# Side-chain swaps in a minibinder for a Pseudomonas DUF6890 family protein

The target, a DUF6890 family protein from Pseudomonas or possibly one domain of it: RGSDRKKVLEHAEGLTQDGLGQLLALTHRWLPGAEPTIEVMGAAKWLEDEHWRRMEIAVANGISTAFNG

The starting design, a minibinder of 93 residues: SDPDVSAVVEPLPDTGDPDERDLLITLVNNATGEVRYAFVRLEDDPDTGANSLNIAAAKDLDTLAAKVAAGDLVRVPVDPKKPVDLGNKLDFQ

The two are predicted to dock like this:
């Protein structure tokens, strides 16, 4: 049934657009070789956010130091 | 008392590059009330694990925007596991 298959594919594209593809890519980056369960994808997202948060903090501290003195 | 600088970090809109983040940092010297601004482009290279900053600084947003548009950025390689030491590389004027 072509219309039912088309509906499924459009739904899958929406999930990829809304973040599943992003979570799979993050899983590949941060936890390569792990099965992409919901728990693993959540851990990969946390590692990505933590990486960028650490970088933001380190940069802000470095620039503040350079400005102060 | 006096080396305190307050920093406000504002993420800028997504650049479309998942390995890149842009930040606006507003700096206030708490002793004098002076305000300065910095633009930072954080870059990852996930293939090598290398990270770098591309930084402009200025005393006002118009000057900052002009430096960014001109590509007048100081590129600094960084190790995410270590403090960032910029020394006197930035021009805040």
């Amino acid at each position: 049934r072509g219309s039912d298959r088309k509906k499924v594919l459009e739904h899958a594209e929406g999930l990829t657009q809304d973040g599943l593809g992003q979570l799979l890519a993050l899983t590949h980056r941060w936890l390569p070789g792990a099965e992409p369960t919901i728990e693993v994808m959540g851990a990969a997202k946390w590692l990505e956010d933590e990486h960028w948060r650490r970088m933001e903090i380190a940069v802000a501290n470095g620039i503040s130091t350079a400005f102060n003195g | 008392s006096d080396p305190d600088v307050s920093a406000v970090v504002e993420p800028l809109p997504d650049t479309g590059d998942p390995d890149e983040r842009d930040l606006l940092i507003t700096l206030v010297n708490n002793a004098t009330g002076e305000v300065r601004y910095a633009f930072v482009r954080l870059e990852d290279d996930p293939d090598t694990g290398a990270n770098s900053l591309n930084i402009a600084a200025a005393k006002d947003l118009d000057t900052l925007a002009a430096k960014v548009a001109a590509g007048d950025l100081v590129r600094v390689p960084v190790d995410p596991k270590k403090p960032v030491d910029l020394g006197n590389k930035l021009d805040f004027q």

The site on the target is helical. Trp52, Met55, Val59, Ile63 and Phe67 form a hydrophobic stripe, bordered by the small Ala58, Gly62 and Ala66. The target's Arg29, Glu48 and His51 lie at one end and Asn68 at the other. The binder covers this surface with strands and loops.

Every structure and outcome described here comes from computational prediction, not from measurement. Each mutant is compared with the reference, the best design so far, which at first is the starting design.

## Pro3Ala/Arg21Tyr/Phe92Trp

What do two loop swaps and a tyrosine on strand 2 do together? The mutant comes out far behind in the prediction. In the reference, the backbone of Pro3 hydrogen-bonds to target Asn68, Arg21 forms a salt bridge with target Glu48, and Phe92 rests on target Ile63, Ala66 and Phe67. The mutant cannot be placed reliably on the target, and no single swap can be blamed.

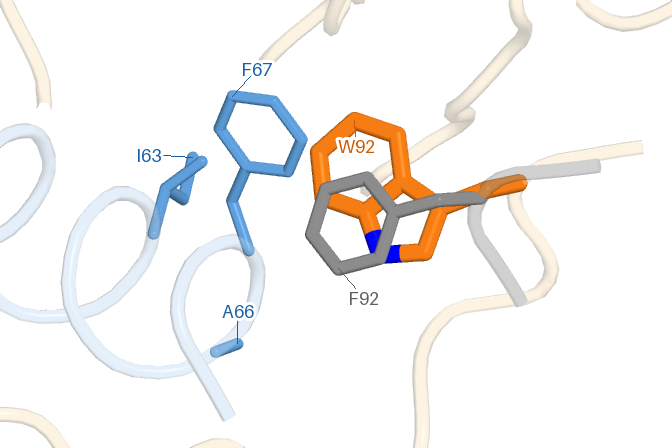
Phe92Trp beside target Ile63, Ala66 and Phe67, with the old side chain gray, the new one orange and target residues blue. In every panel, a dashed line is a polar contact in that particular model; the discussion ignores those that don't recur across predictions.

## Leu27Met

Can methionine stand in for leucine on strand 2? It is predicted to impair binding severely. Binder Leu27 sits against target Ile63, Ser64 and Phe67. The mutant's position is uncertain, so one can only infer that a longer, more flexible chain fits here less well than branched leucine.

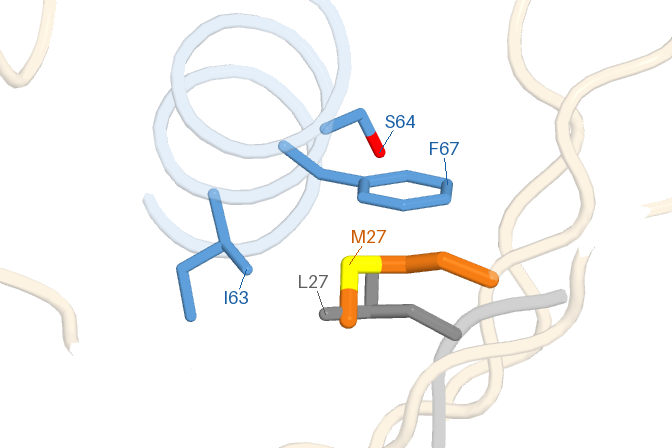
Leu27Met with target Ile63, Ser64 and Phe67.

## Leu27Tyr

How does an aromatic ring fare at the same position? Tyrosine is far inferior by the score, and no dependable complex emerges. Its bulk may crowd target Ile63 and Phe67. Together with methionine, it suggests that shape matters here as well as hydrophobicity.

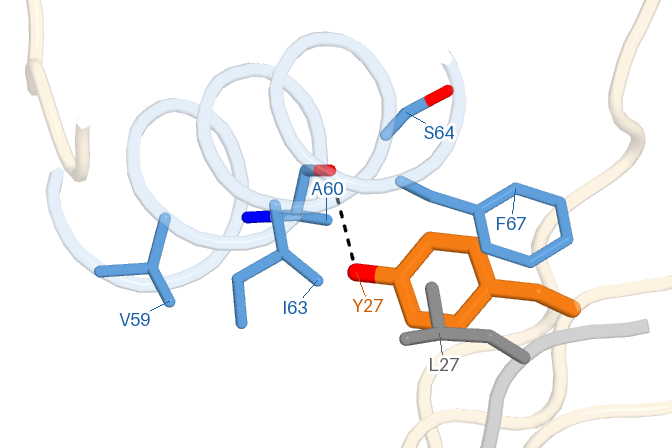
Leu27Tyr with target Val59, Ala60, Ile63, Ser64 and Phe67.

## Arg21Trp/Leu42His/Leu53Tyr

What if strands 2, 3 and 4 each receive a ring? The combination is expected to hurt greatly. In the reference, Arg21 meets target Glu48 and Trp52, Leu42 covers target Trp52 and Met55, and Leu53 touches target Val59. Crowding is plausible, but the new contacts are unresolved and the effects cannot be separated.

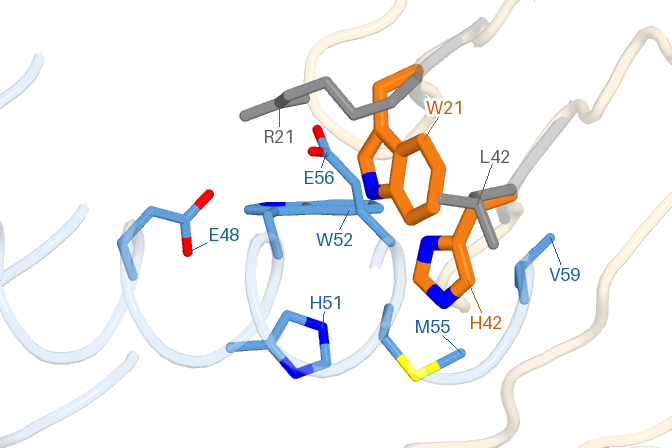
Arg21Trp and Leu42His, with the mutant laid onto the reference's pose, near target Glu48, Trp52 and Met55.

## Val84Ala

What follows from trimming this loop valine? The mutant comes out behind in the prediction. Binder Val84 lies over target Ala58 and Gly62, where the helix offers little side-chain bulk. Alanine may be too short to reach this low surface, though its placement is uncertain.

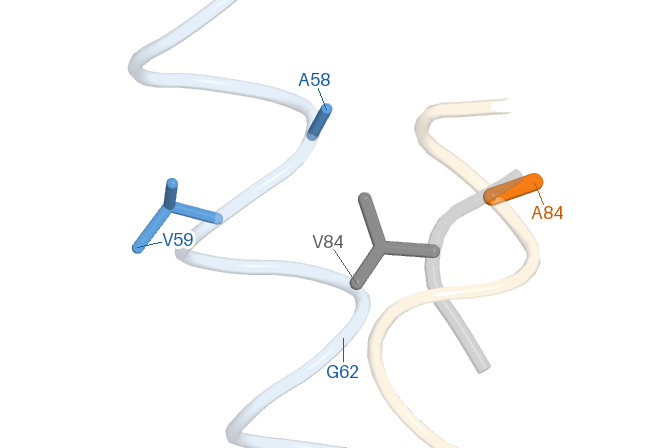
Val84Ala with target Ala58, Val59 and Gly62.

## Leu86Ala

And what about trimming the nearby leucine? This swap is predicted to impair binding sharply. Binder Leu86 covers target Gly62 and Ile63. No trustworthy arrangement is found for the mutant, but alanine would probably leave the hollow at the glycine unfilled.

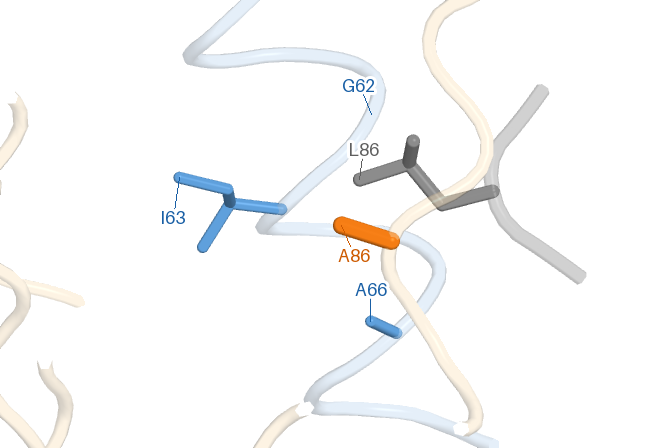
Leu86Ala with target Gly62, Ile63 and Ala66.

## Asp4Glu/Asn29Pro/Leu86Met

How do two conservative loop swaps combine with a proline on strand 2? The result is inferior by the score. In the reference, binder Asp4 grazes target Asn68, Asn29 lies against target Phe67, and Leu86 covers target Gly62 and Ile63. Proline could disturb the strand because it lacks a backbone NH, but with simultaneous swaps and no reliable complex, the cause stays open.

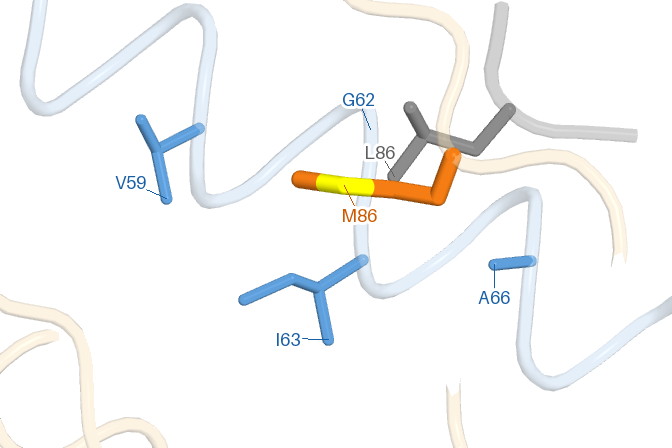
Leu86Met with target Val59, Gly62, Ile63 and Ala66.

## Leu42Glu

What does a negative charge do at this strand 3 position? It puts the mutant far behind in the prediction. Binder Leu42 nestles against target Trp52 and Met55. Glutamate's contacts cannot be established, but stripping water from a carboxylate beside these largely nonpolar groups is likely to be costly.

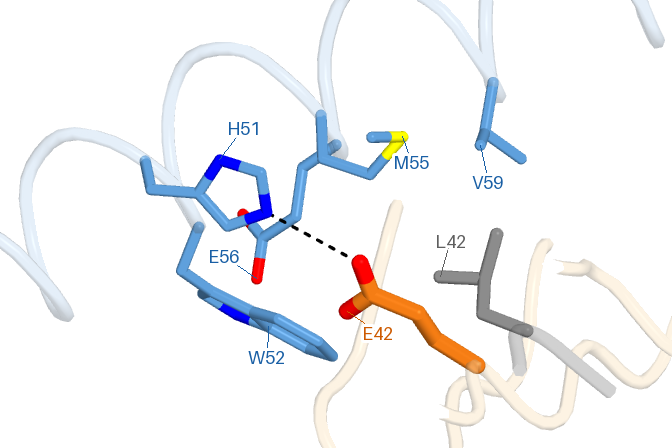
Leu42Glu with target His51, Trp52, Met55, Glu56 and Val59.

## Arg21Phe

Can phenylalanine replace the arginine on strand 2? The swap is expected to hurt. Binder Arg21 pairs with target Glu48 and leans on target Trp52. A ring might keep the second contact but cannot form a salt bridge, a possible explanation that the mutant's uncertain placement leaves unconfirmed.

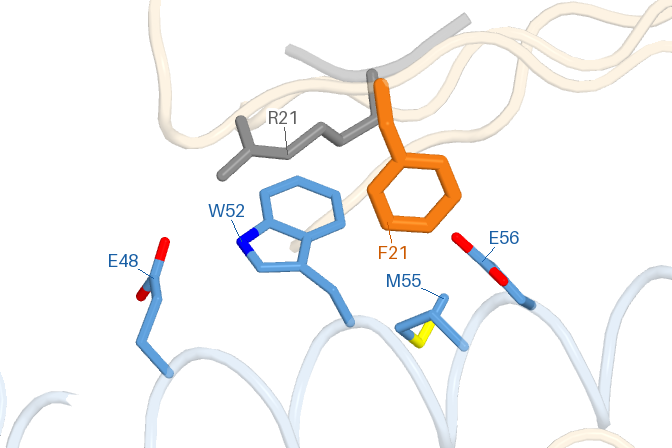
Arg21Phe, with the mutant laid onto the reference's pose, near target Glu48, Trp52, Met55 and Glu56.

## Asp44Arg

What happens when this charge on strand 3 is reversed? The mutant comes out far ahead in the prediction and becomes the reference. Binder Asp44 forms a salt bridge with target Arg29, hydrogen-bonds to target His51 and touches target Trp52. Arg44 stays against Trp52 and takes over the salt bridge to target Glu48 from binder Arg21.

Elsewhere, binder Asn51 gains a hydrogen bond to target His51 and contact with Met55, while binder Ile55 reaches target Ile63. This wider fit seems to outweigh the repulsion from target Arg29, which the new arginine lies against.

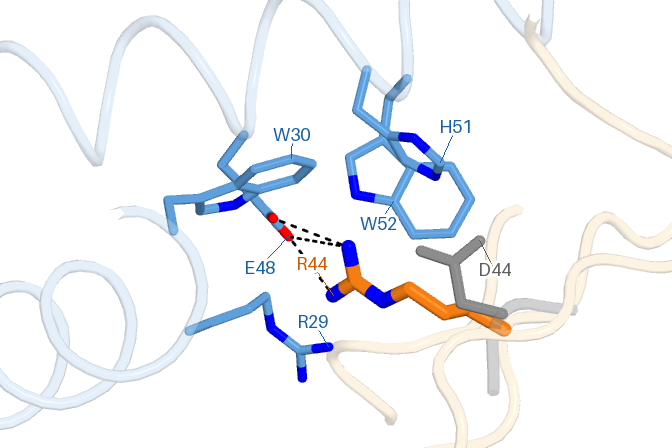
Asp44Arg with target Arg29, Trp30, Glu48, His51 and Trp52.

## Val40Asp

How does aspartate fare in place of a strand 3 valine? The prediction is essentially unchanged, and the reference keeps Val40. Both side chains touch target Val59. The contacts do not explain why a charge is tolerated against this nonpolar residue.

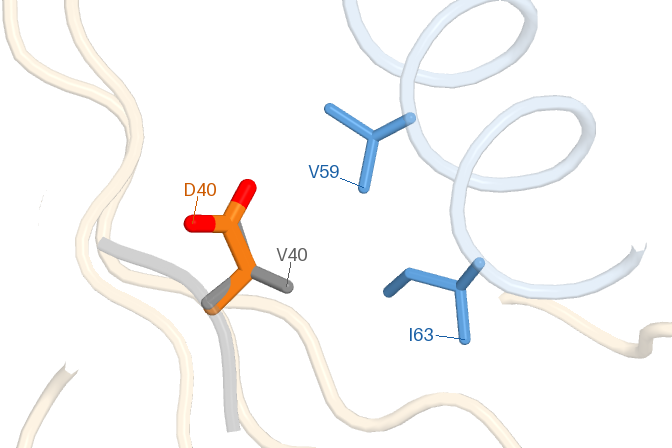
Val40Asp with target Val59 and Ile63.

## Asp4Asn/Asn29Arg/Lys81Leu

What if two loop charges go and strand 2 gains one? The trio is predicted to improve binding, and all three swaps enter the reference. Binder Arg29 keeps the contact that Asn29 makes with target Phe67 and adds a hydrogen bond to its backbone, a role suited to a long donor side chain.

Asn4 settles against target Asn68, which Asp4 only brushes. Leu81 just reaches target Arg54, whereas Lys81 has no lasting partner. The backbone of binder Ser1 also gains a hydrogen bond to target Asn61. Credit belongs to the set as a whole.

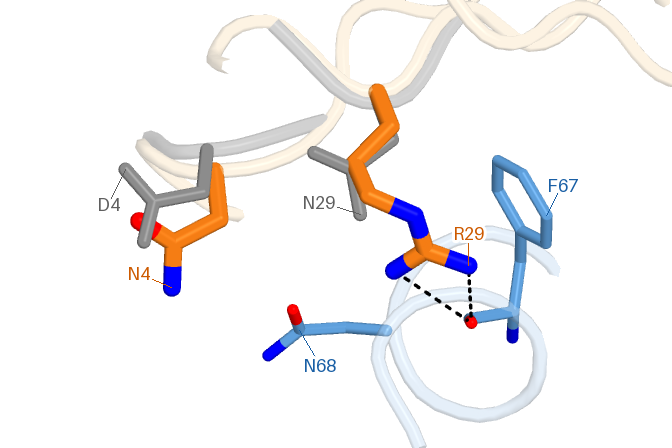
Binder swaps Asn29Arg and Asp4Asn with target Phe67 and Asn68.

## Leu53Ala

What does a smaller side chain do on strand 4? Alanine is superior by the score and is carried forward. Binder Leu53 presses on target Val59, which Ala53 hardly reaches. However, binder Val9, Val78 and Pro80 gain contacts with target Glu56, Val59 and Arg54, respectively. Removing bulk may let the surrounding surface sit closer.

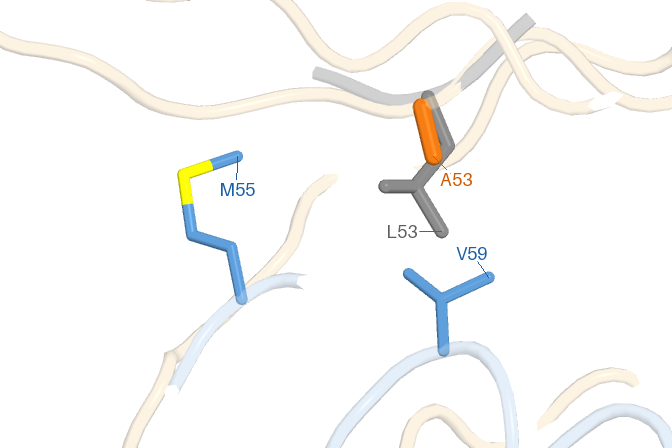
Leu53Ala with target Met55 and Val59.

## Asp19Phe

How does a ring compare with this loop aspartate? It comes out behind in the prediction. Binder Asp19 forms a salt bridge with target Arg29, whereas Phe19 merely skims target Trp52. Binder Leu42 gains contact with target Glu56, apparently too little to repay the lost charge pair.

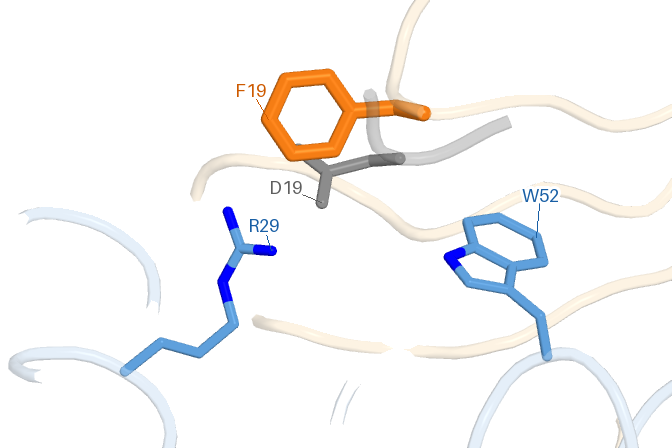
Asp19Phe with target Arg29 and Trp52.

## Pro83Arg

What comes of exchanging a loop proline for arginine? The two designs are about level by the score, so Pro83 stays. Proline touches target Asn61. Arginine does too, while also reaching target Gly62 and hydrogen-bonding to Thr65. The loss of proline's rigidity may offset these additions.

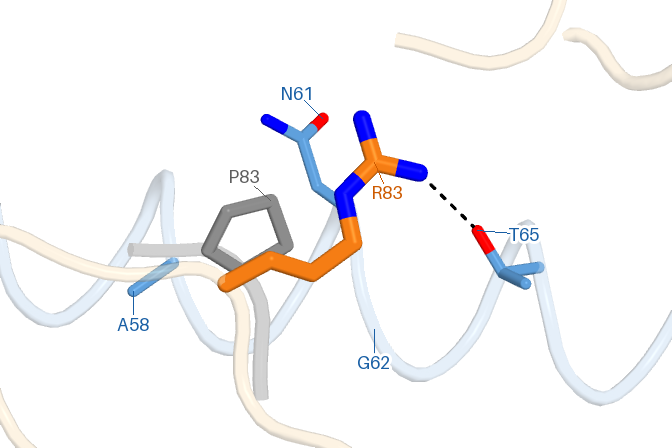
Pro83Arg with target Ala58, Asn61, Gly62 and Thr65.

## Glu34Arg/Val40Phe/Leu86Tyr

How does a charge reversal combine with two new rings? This mutant is predicted to impair binding. On strand 3, Arg34 loses the contact Glu34 makes with target Phe67, while Phe40 touches target Val59 as valine does. In the loop, Tyr86 keeps target Gly62 but loses Ile63 and Ala66.

The binder's N-terminus also rearranges. Asp2 releases target Asn68 and Val5 leaves target Ser64, while Asn4 and Val5 gain hydrogen bonds at the target's C-terminus. Poorer hydrophobic coverage may be the cause, but no swap is isolated.

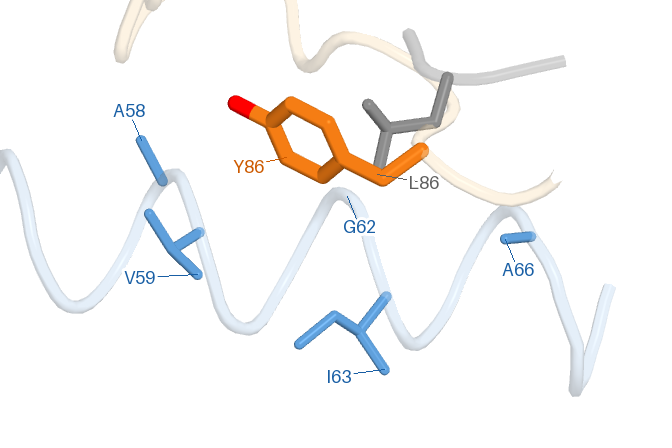
Leu86Tyr with target Ala58, Val59, Gly62, Ile63 and Ala66.

## Leu81Ala

What is the effect of shortening this loop leucine? Predicted binding stays about the same, and Leu81 is retained. Its glancing contact with target Arg54 disappears with alanine, which suggests that the contact contributes little.

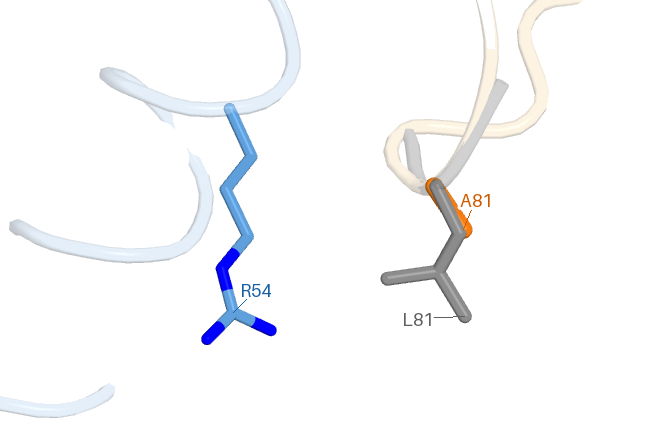
Leu81Ala with target Arg54.

## Glu34Ile/Arg44Gln/Val78Met

What if strand 3 loses two charges and a loop gains methionine? Together these swaps are expected to hurt. Gln44 keeps target Trp52 but lacks arginine's salt bridge to target Glu48 and its contact with target Arg29. Ile34 retains only a faint touch on target Phe67, and Met78 meets target Met55 and Val59 as valine does.

Binder Pro83 also leaves target Asn61, and Val84 loses its backbone hydrogen bond with target Ala58 and its contact with Val59. The missing salt bridge is a plausible contributor, though its share is unknown.

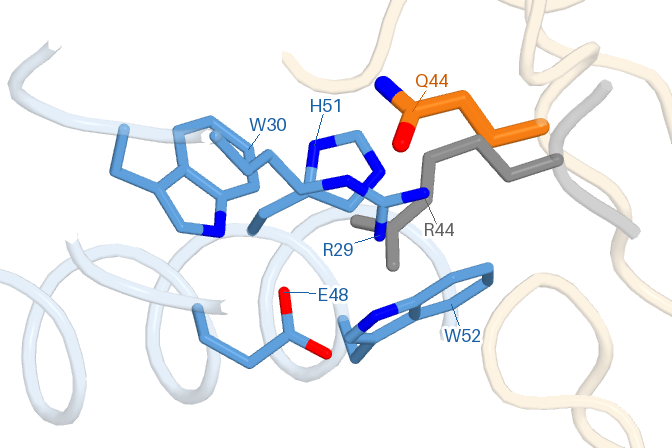
Arg44Gln with target Arg29, Trp30, Glu48, His51 and Trp52.

## Asp4Asn/Asn29Arg/Asp44Arg/Leu53Ala/Lys81Leu

The best design in the series carries these five swaps. It comes out far ahead of the starting design in the prediction, and its interface is modelled with confidence.

Its sequence: SDPNVSAVVEPLPDTGDPDERDLLITLVRNATGEVRYAFVRLERDPDTGANSANIAAAKDLDTLAAKVAAGDLVRVPVDPLKPVDLGNKLDFQ

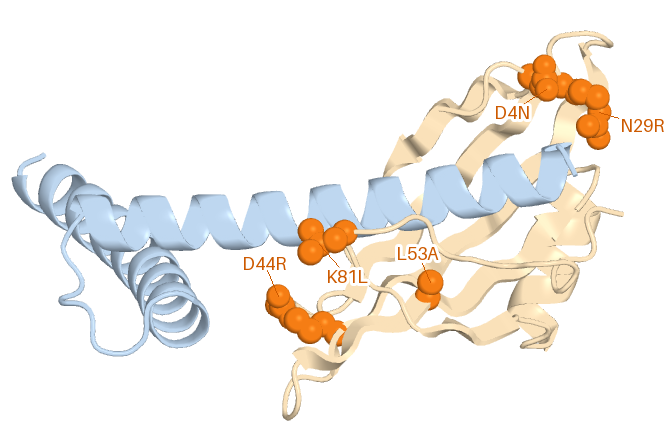
The whole final complex, with the target pale blue, the binder pale orange and the side chains that differ from the start as orange spheres.

## What this target wants from a binder

The predictions favor closely fitted nonpolar side chains along the target's hydrophobic stripe. Single swaps point to binder Leu27 against target Ile63 and Phe67, Leu42 against target Trp52 and Met55, and Val84 and Leu86 over the low surface around target Ala58 and Gly62. Binder Phe92 also covers the stripe, although it is never changed alone. At binder position 53, alanine is favored over leucine.

At the charged end, they favor binder Arg44 paired with target Glu48 and binder Asp19 paired with target Arg29. At the other end, binder Arg29 and Asn4 engage target Phe67 and Asn68, with support only as part of a combined swap. Binder positions 40, 81 and 83 accept the single swaps tried with little predicted change.

The predictions argue against methionine or tyrosine at binder position 27, glutamate at 42, alanine at 84 or 86, and phenylalanine in place of the charged residues at 19 and 21.